The binder, an antibody Fv, covered a patch of the Fe-S oxidoreductase from Eubacteriales where a helix, neighbouring strands and loops presented many basic side chains alongside aromatic ones.

Target sequence: MEPNLEKMMTMNINITQKAMNFLQKAKKNKLYIKRVVVTQCCIPLSTPPAVRKGSPRKLENFYEFNVEGITVYYDRDLIRKSELTIDTQKQGFSERLMISDWIIRY

Starting Fv: VH: QVQLVQSGAEVKKPGSSVKVSCKASGYTLDNPNAHWVRQAPGQGLEWMGIINITNGKTYYNQRFKGRVTITADESTSTAYMELSSLRSEDTAVYYCARQPDVEEYLAYWGQGTLVTVSS VL: DIVMTQTPLSLSVTPGQPASISCRSSQSLVDEDGDTQLHWYLQKPGQSPQLLIYKASDRASGVPDRFSGSGSGTDFTLKISRVEAEDVGVYYCMQSLEVPWTFGQGTKLEIK

A model of the two together, with the target as the first chain:
């Protein structure tokens, strides 16, 4: 844990203006990025994580960042990226937070 | 300030169709969803369906499947609901309603359109 | 479909007295973000419905603080601490967790 803390903490997290507006309108100043849980094993690393407004239930499972006044919790079980962008996307009849640049190279 | 203005009351015969319009005026709504809700005389509220005005995607309450069509014209900020094969039990006030920005509840309501189906 | 059940269906209250309306859902209304998608509307005589409470407990703009919402999961309550003449009408709960969105049957509030 400690030998890699500085590398884990060096993620560049960007929040688009659209996502900032979304959070402001929802009256939230926190979001968390969590792994997608499926009933079958071996999900592809290319599967984008879920982004949720608010706080996760178990904070100990997340790294914490502050980005322009927004608290961002990042799931410790996810791969670590040097850069990550939080945006919004229409999904069905709802607008939701998402990661716009989740790209994994093997 | 958002106002939803609906088309006027209609009297229809059984077996015909009715098309009700709902125009949003005032500020532009960020949320693209428009809903239709009806209320028969002396009865409660019944959700009919939703359209995303931007992409035309719809979902209809199965109780109306095959008889309700919801459409929209994004350029005029107008949603439409058409109910076909009208029956006397379709006599009701039909409301349009809209969501606020990012939330999932009906904050804005039209004045209602009375549709009377009689022989 | 999520079934919404209101009790009572009719309520007669002396002015100045409290009122309480119950709404029960057939399944939890808590979404993946932890928000409760349960909302309350008032339809005054001859008017369109108007939003009173959203997400179980938040008052809509312009709604007096004598209105409060509470509850979680499947059991919800709307309370009016001191009923006034302008509060008469039919109160509806509604869920927006999933389509089709569904309303309770309504609770008619009258003044004695």
């Amino acid at each position: 844990m400690e030998p890699n803390l500085e590398k884990m903490m060096t993620m560049n997290i960007n929040i688009t203006q659209k996502a900032m507006n979304f959070l402001q309108k929802a009256k939230k100043n926190k979001l968390y990025i969590k792994r997608v849980v499926v009933t079958q094993c071996c999900i592809p690393l290319s599967t984008p994580p879920a982004v949720r407004k608010g706080s996760p239930r178990k904070l100990e499972n997340f790294y914490e960042f502050n980005v322009e006044g927004i608290t961002v919790y990042y799931d410790r079980d996810l791969i670590r990226k040097s850069e990550l962008t939080i945006d919004t996307q229409k999904q069905g009849f709802s607008e939701r937070l998402m990661i716009s640049d989740w790209i994994i190279r093997y | 300030q958002v106002q939803l203005v609906q088309s006027g009351a209609e009297v229809k015969k059984p077996g015909s169709s009715v098309k009700v319009s709902c125009k949003a005026s005032g500020y532009t709504l960020d949320n693209p969803n428009a809903h239709w809700v009806r209320q028969a005389p002396g009865q409660g509220l019944e959700w009919m369906g939703i359209i995303n005005i931007t992409n035309g995607k719809t979902y209809y309450n199965q109780r109306f499947k095959g008889r309700v069509t919801i459409t929209a014209d994004e350029s005029t900020s107008t949603a439409y609901m058409e109910l076909s094969s009208l029956r006397s039990e379709d006599t009701a006030v039909y409301y349009c309603a809209r969501q606020p920005d990012v939330e999932e509840y009906l904050a804005y309501w039209g004045q209602g359109t009375l549709v009377t189906v009689s022989s | 479909d999520i079934v919404m059940t209101q009790t009572p269906l009719s309520l007669s209250v002396t002015p100045g007295q409290p009122a309480s309306i119950s709404c029960r859902s057939s399944q939890s209304l808590v979404d993946e973000d932890g928000d409760t998608q349960l909302h309350w509307y008032l339809q005054k005589p001859g008017q369109s419905p108007q939003l009173l409470i959203y997400k179980a407990s938040d008052r809509a703009s312009g709604v007096p603080d004598r209105f409060s919402g509470s509850g979680s999961g499947t059991d919800f309550t709307l309370k009016i601490s001191r009923v006034e003449a302008e509060d008469v009408g039919v109160y509806y709960c509604m869920q927006s967790l999933e389509v089709p969105w569904t309303f309770g049957q309504g609770t008619k509030l009258e003044i004695k």

All structures were predicted, and every verdict on binding was computed from their interfaces rather than measured. Numbering runs sequentially along each chain, not by an antibody convention.

At the start, heavy CDR-H1 and CDR-H2 surrounded target Phe93, a loop residue. CDR-H3 lay against the target helix bearing Phe22, Lys25 and Ala26, while the acidic light CDR-L1 faced target Lys28, Arg52 and Lys53. Each mutant was built on, and compared with, the best design so far, the incumbent.

## Heavy K57L/E103D

Heavy K57L/E103D left predicted affinity about the same. In CDR-H2, Leu57 kept the lysine's packing against target Phe93 and also reached Gly92. In CDR-H3, Glu103 had grazed target Lys25 and Ala26, whereas the shorter aspartate made no steady contact. Neither replacement was kept.

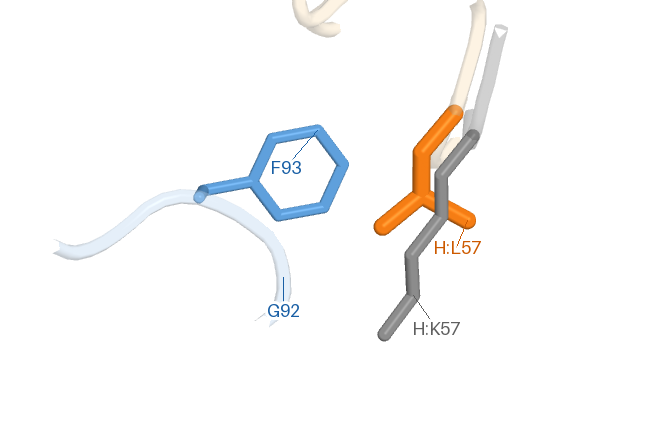
Heavy K57L beside target Gly92 and Phe93, with the old side chain gray, the new one orange and target residues blue. Dashes in these pictures mark polar contacts in a single prediction; the discussion ignores those that don't recur across predictions.

## Heavy E103I

With heavy E103I, predicted affinity again held level. Isoleucine only brushed target Lys25, so exchanging an acid for a hydrophobe apparently mattered little at this fringe position. The starting design remained the incumbent.

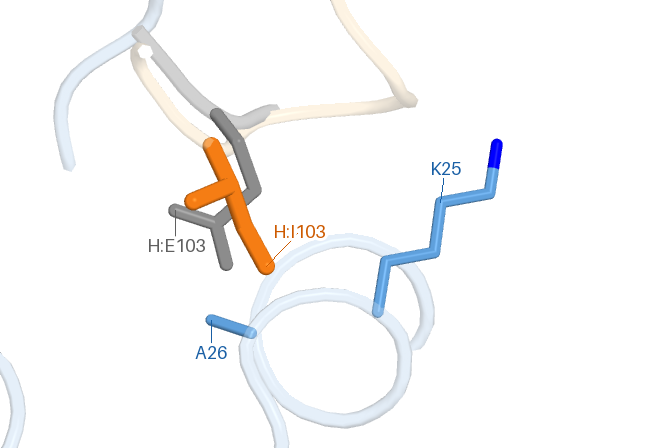
Heavy E103I near target Lys25 and Ala26.

## Heavy V102G

Heavy V102G decreased predicted affinity and was dropped. This CDR-H3 valine had nestled against Phe22, Lys25 and Ala26 on the target helix, and the mutant could not be placed with confidence. Glycine probably removed that packing and may also have loosened the loop.

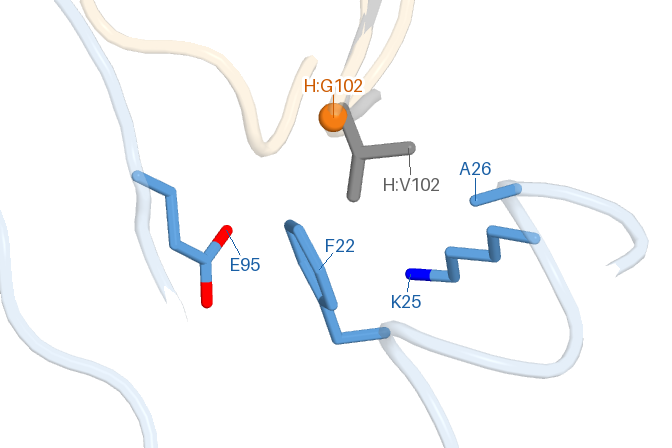
Heavy V102G, laid onto the earlier design's pose, with target Phe22, Lys25, Ala26 and Glu95.

## Light V99F

Light V99F increased predicted affinity. In CDR-L3, valine had made no lasting contact, but the larger phenylalanine reached target Phe93, plausibly adding an aromatic wall to the pocket formed by the heavy chain. Heavy Asn52 also gained a hydrogen bond to the backbone of target Gly92. This mutant became the incumbent.

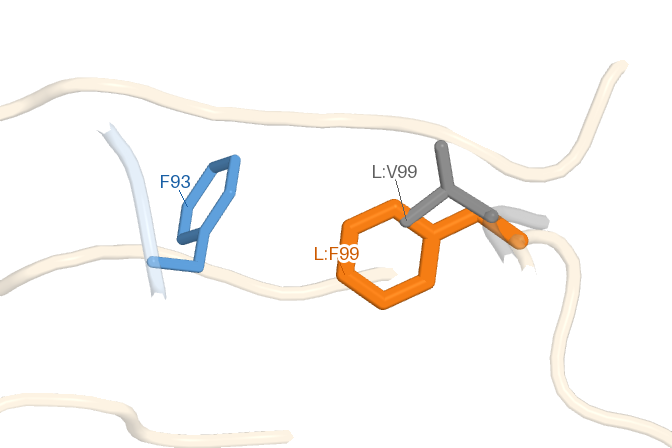
Light V99F beside target Phe93.

## Light D33Y

With light D33Y, predicted affinity decreased. The CDR-L1 aspartate had rested against target Arg52 and Lys53, forming a salt bridge with the lysine. The mutant gave no reliable binding geometry, so lost charge and added bulk were only possible causes. Aspartate stayed.

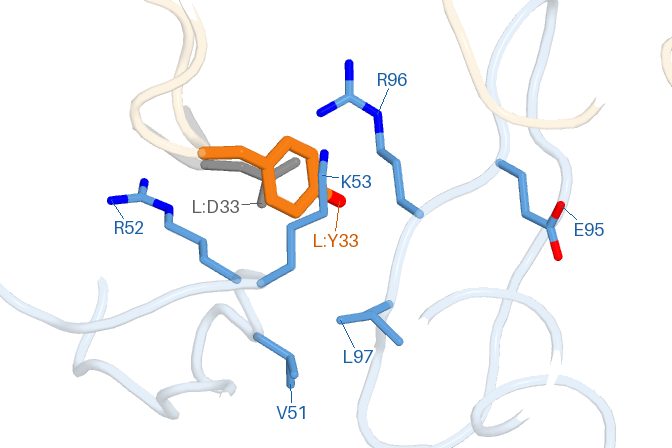
Light D33Y among target residues including Arg52, Lys53 and Arg96.

## Heavy D101Y

Heavy D101Y made no appreciable difference to predicted affinity. The CDR-H3 tyrosine preserved the aspartate's packing on target Lys25 and added packing and a hydrogen bond with target Glu95. The contacts did not explain why this brought no gain, and the replacement was set aside.

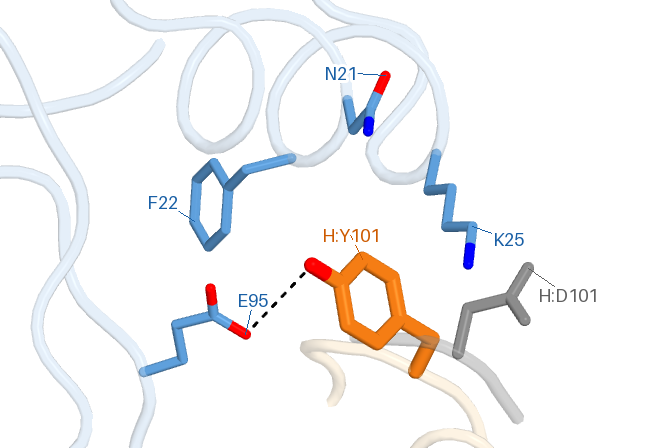
Heavy D101Y with target Asn21, Phe22, Lys25 and Glu95.

## Light D35E

Light D35E brought an increase in predicted affinity and joined light V99F in the incumbent. Both acids formed salt bridges from CDR-L1 to target Lys28 and Lys53, so the contacts alone did not distinguish them. Glutamate's extra methylene may have let the carboxylate meet the lysines with less strain.

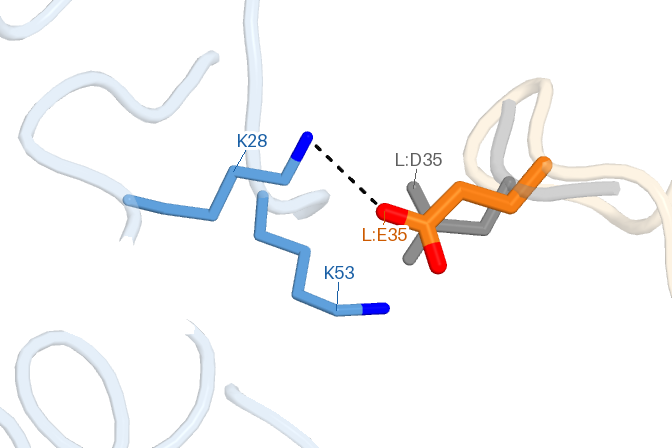
Light D35E with target Lys28 and Lys53.

## Heavy N33E

Heavy N33E sharply decreased predicted affinity and was rejected. In CDR-H1, Asn33 had both packed against target Phe93 and hydrogen-bonded to its backbone; the mutant's placement was uncertain. Glutamate is longer, charged and lacks the amide's hydrogen-bond donor, any of which could have upset a close fit.

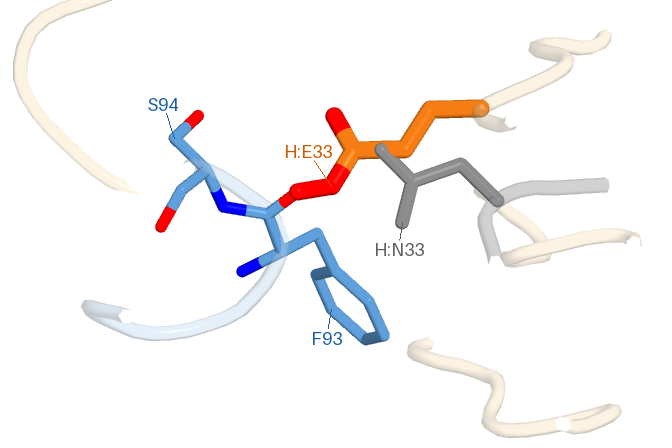
Heavy N33E beside target Phe93 and Ser94.

## Heavy V102Y

With heavy V102Y, predicted affinity fell steeply. Tyrosine still touched target Phe22 and Lys25 but exchanged Ala26 for Glu95. Heavy Asp101 gained a salt bridge to target Lys25, yet light Asp33 lost its packing on target Arg52, and light Glu35 its bridge to target Lys53. The ring may have shifted the Fv at the light chain's expense. Taken with the glycine result, this suggested a site sized for valine, which was retained.

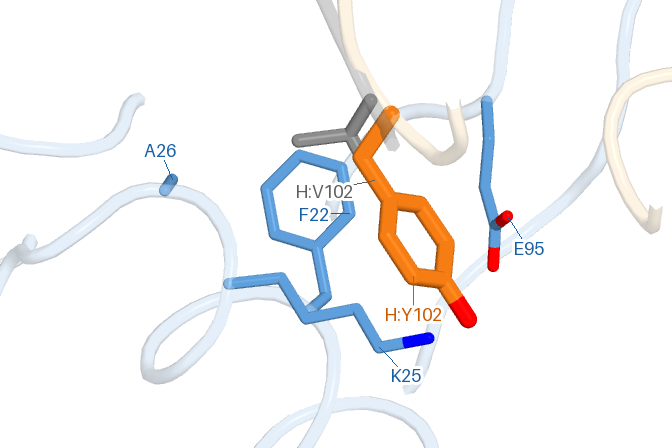
Heavy V102Y with target Phe22, Lys25, Ala26 and Glu95.

## Heavy N33D

Heavy N33D caused a large decrease in predicted affinity and was discarded. No dependable pose emerged to show what became of the asparagine's contacts with target Phe93. Because aspartate is nearly the same size as asparagine, length alone could not account for both acidic mutants. Losing the amide, or placing a charge against the target backbone, seemed the likelier problem.

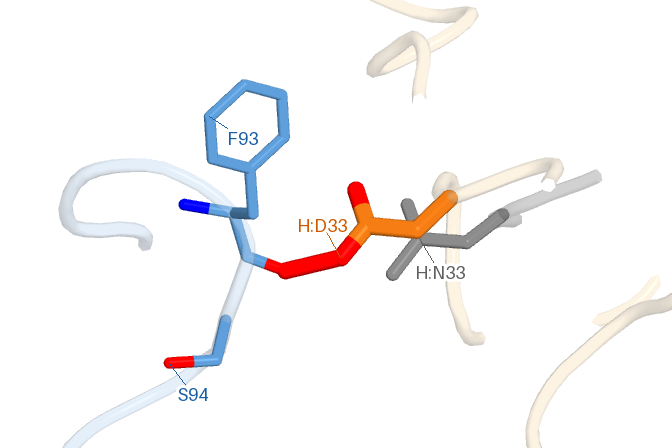
Heavy N33D beside target Phe93 and Ser94.

## Heavy T58L

After heavy T58L, predicted affinity was essentially unchanged. Both side chains only skimmed target Phe93 from CDR-H2, suggesting a peripheral position. Heavy Asn55 picked up a hydrogen bond to the backbone of target Gly92 without evident benefit, and the incumbent stood.

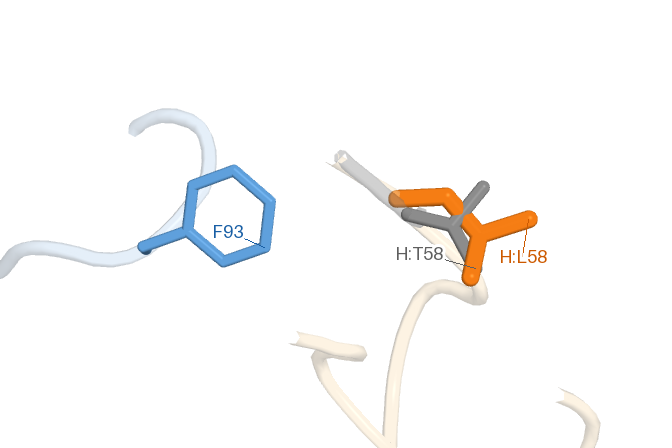
Heavy T58L near target Phe93.

## Heavy D30F/N33M

The CDR-H1 pair heavy D30F/N33M greatly decreased predicted affinity and was not kept. Asp30 had formed a salt bridge with target Lys25, and Asn33 had held target Phe93; the mutant could not be positioned reliably. Loss of the amide would fit the earlier Asn33 results, but the effects of these replacements could not be separated.

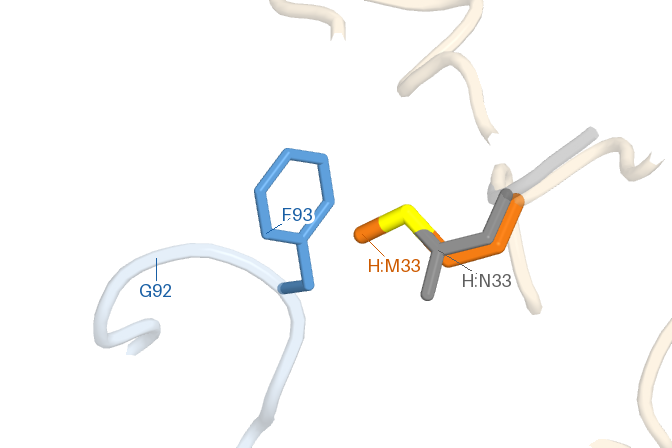
Heavy N33M with target Gly92 and Phe93.

## Heavy N52D/N55D

The CDR-H2 pair heavy N52D/N55D increased predicted affinity, and both replacements entered the incumbent. Position 52 stayed against target Phe93 but traded its hydrogen bond with the Gly92 backbone for a salt bridge to target Lys90. The glancing contact of position 55 moved from Gly92 to Lys90, and heavy Lys57 lost its packing on Gly92. Negative charge near Lys90 probably helped, although neither replacement was tested alone.

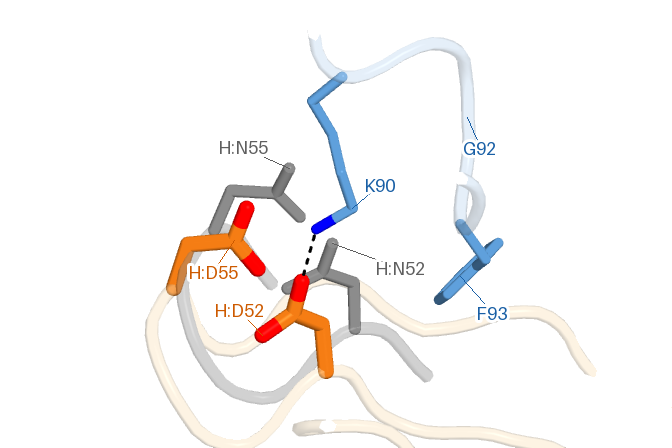
Heavy N52D/N55D with target Lys90, Gly92 and Phe93.

## Heavy Y59M

Heavy Y59M left predicted affinity much as it was. Methionine lay against target Phe93 as tyrosine had, suggesting that this CDR-H2 position supplied nonpolar surface and did not require a ring. Tyrosine was carried forward.

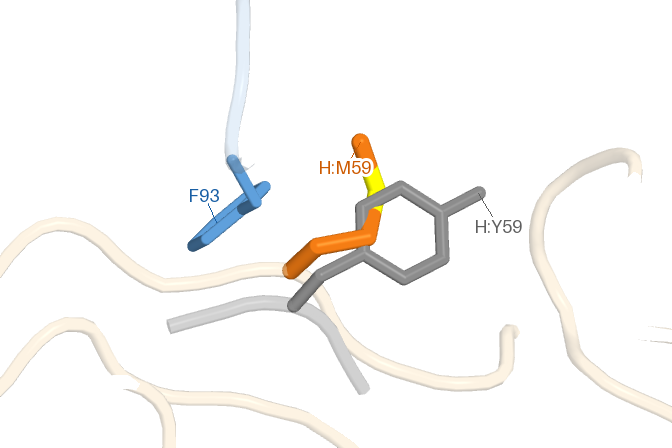
Heavy Y59M beside target Phe93.

## Heavy D30Q/T58W

With heavy D30Q/T58W, predicted affinity stayed about level. Asp30 by then made only marginal contact with target Lys25, and glutamine formed a hydrogen bond to it. Trp58, despite its size, scarcely met target Phe93, just like threonine. Both positions appeared tolerant, and the incumbent was unchanged.

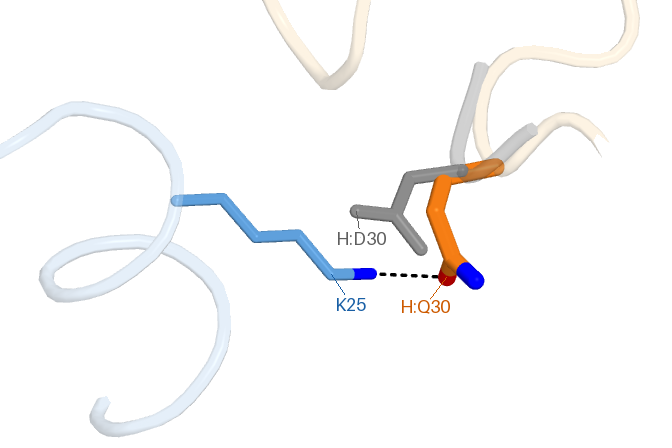
Heavy D30Q beside target Lys25.

## Light D33Q

Light D33Q strongly decreased predicted affinity and was dropped. Glutamine kept the hydrogen bond to the backbone of target Lys53, but its packing moved to Arg52 and the salt bridge to Lys53 disappeared. A neutral hydrogen-bonding group was apparently no substitute for the charge.

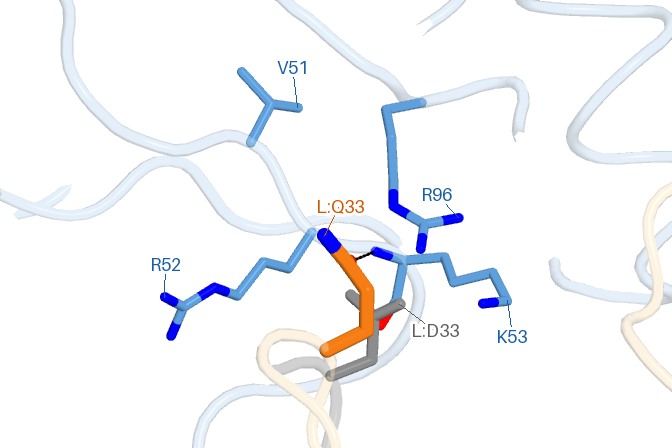
Light D33Q with target Val51, Arg52, Lys53 and Arg96.

## Light D33M

Light D33M produced a steep decrease in predicted affinity and was not retained. Methionine leaned on target Arg52 and lost the aspartate's contacts with Lys53. The salt bridges from light Glu32 to target Arg52 and from light Glu35 to target Lys28 also vanished. Together with tyrosine and glutamine, this suggested that Asp33 anchored the acidic loop on the basic surface.

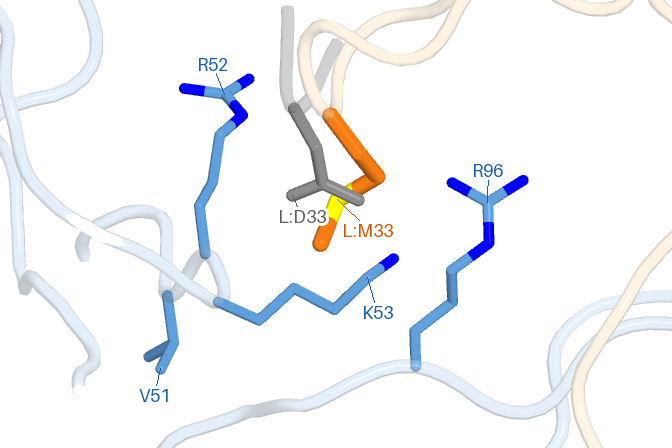
Light D33M with target Val51, Arg52, Lys53 and Arg96.

## What the predictions favored

The best design combined heavy N52D/N55D with light D35E/V99F. Its predicted affinity was far above that of the start, and its interface was modelled with moderate confidence.

Final Fv: VH: QVQLVQSGAEVKKPGSSVKVSCKASGYTLDNPNAHWVRQAPGQGLEWMGIIDITDGKTYYNQRFKGRVTITADESTSTAYMELSSLRSEDTAVYYCARQPDVEEYLAYWGQGTLVTVSS VL: DIVMTQTPLSLSVTPGQPASISCRSSQSLVDEDGETQLHWYLQKPGQSPQLLIYKASDRASGVPDRFSGSGSGTDFTLKISRVEAEDVGVYYCMQSLEFPWTFGQGTKLEIK

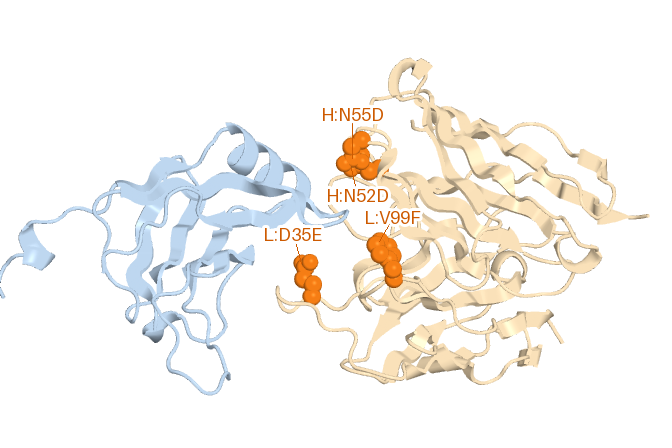
The whole final complex, with the target pale blue, the binder pale orange and side chains that differ from the start as orange spheres.

The predictions favored enclosing target Phe93 with nonpolar surface, supplied by heavy Ile50, Lys57 and Tyr59 and by an aromatic ring at light 99. They preferred asparagine at heavy 33, bonded to the Phe93 backbone, and a compact hydrophobe, valine, at heavy 102 against the target helix.

Around these contacts they favored acids facing the target's basic residues: light Glu32 at Arg52 and Arg96, light Asp33 at Lys53, the longer light Glu35 at Lys28 and Lys53, and the heavy Asp52/Asp55 pair near Lys90. Heavy positions 30, 57, 58, 59, 101 and 103 each accepted some change without predicted gain. The changes to avoid were replacing the amide at heavy 33, even with an acid, putting glycine or a bulky ring at heavy 102, and removing the charge at light 33.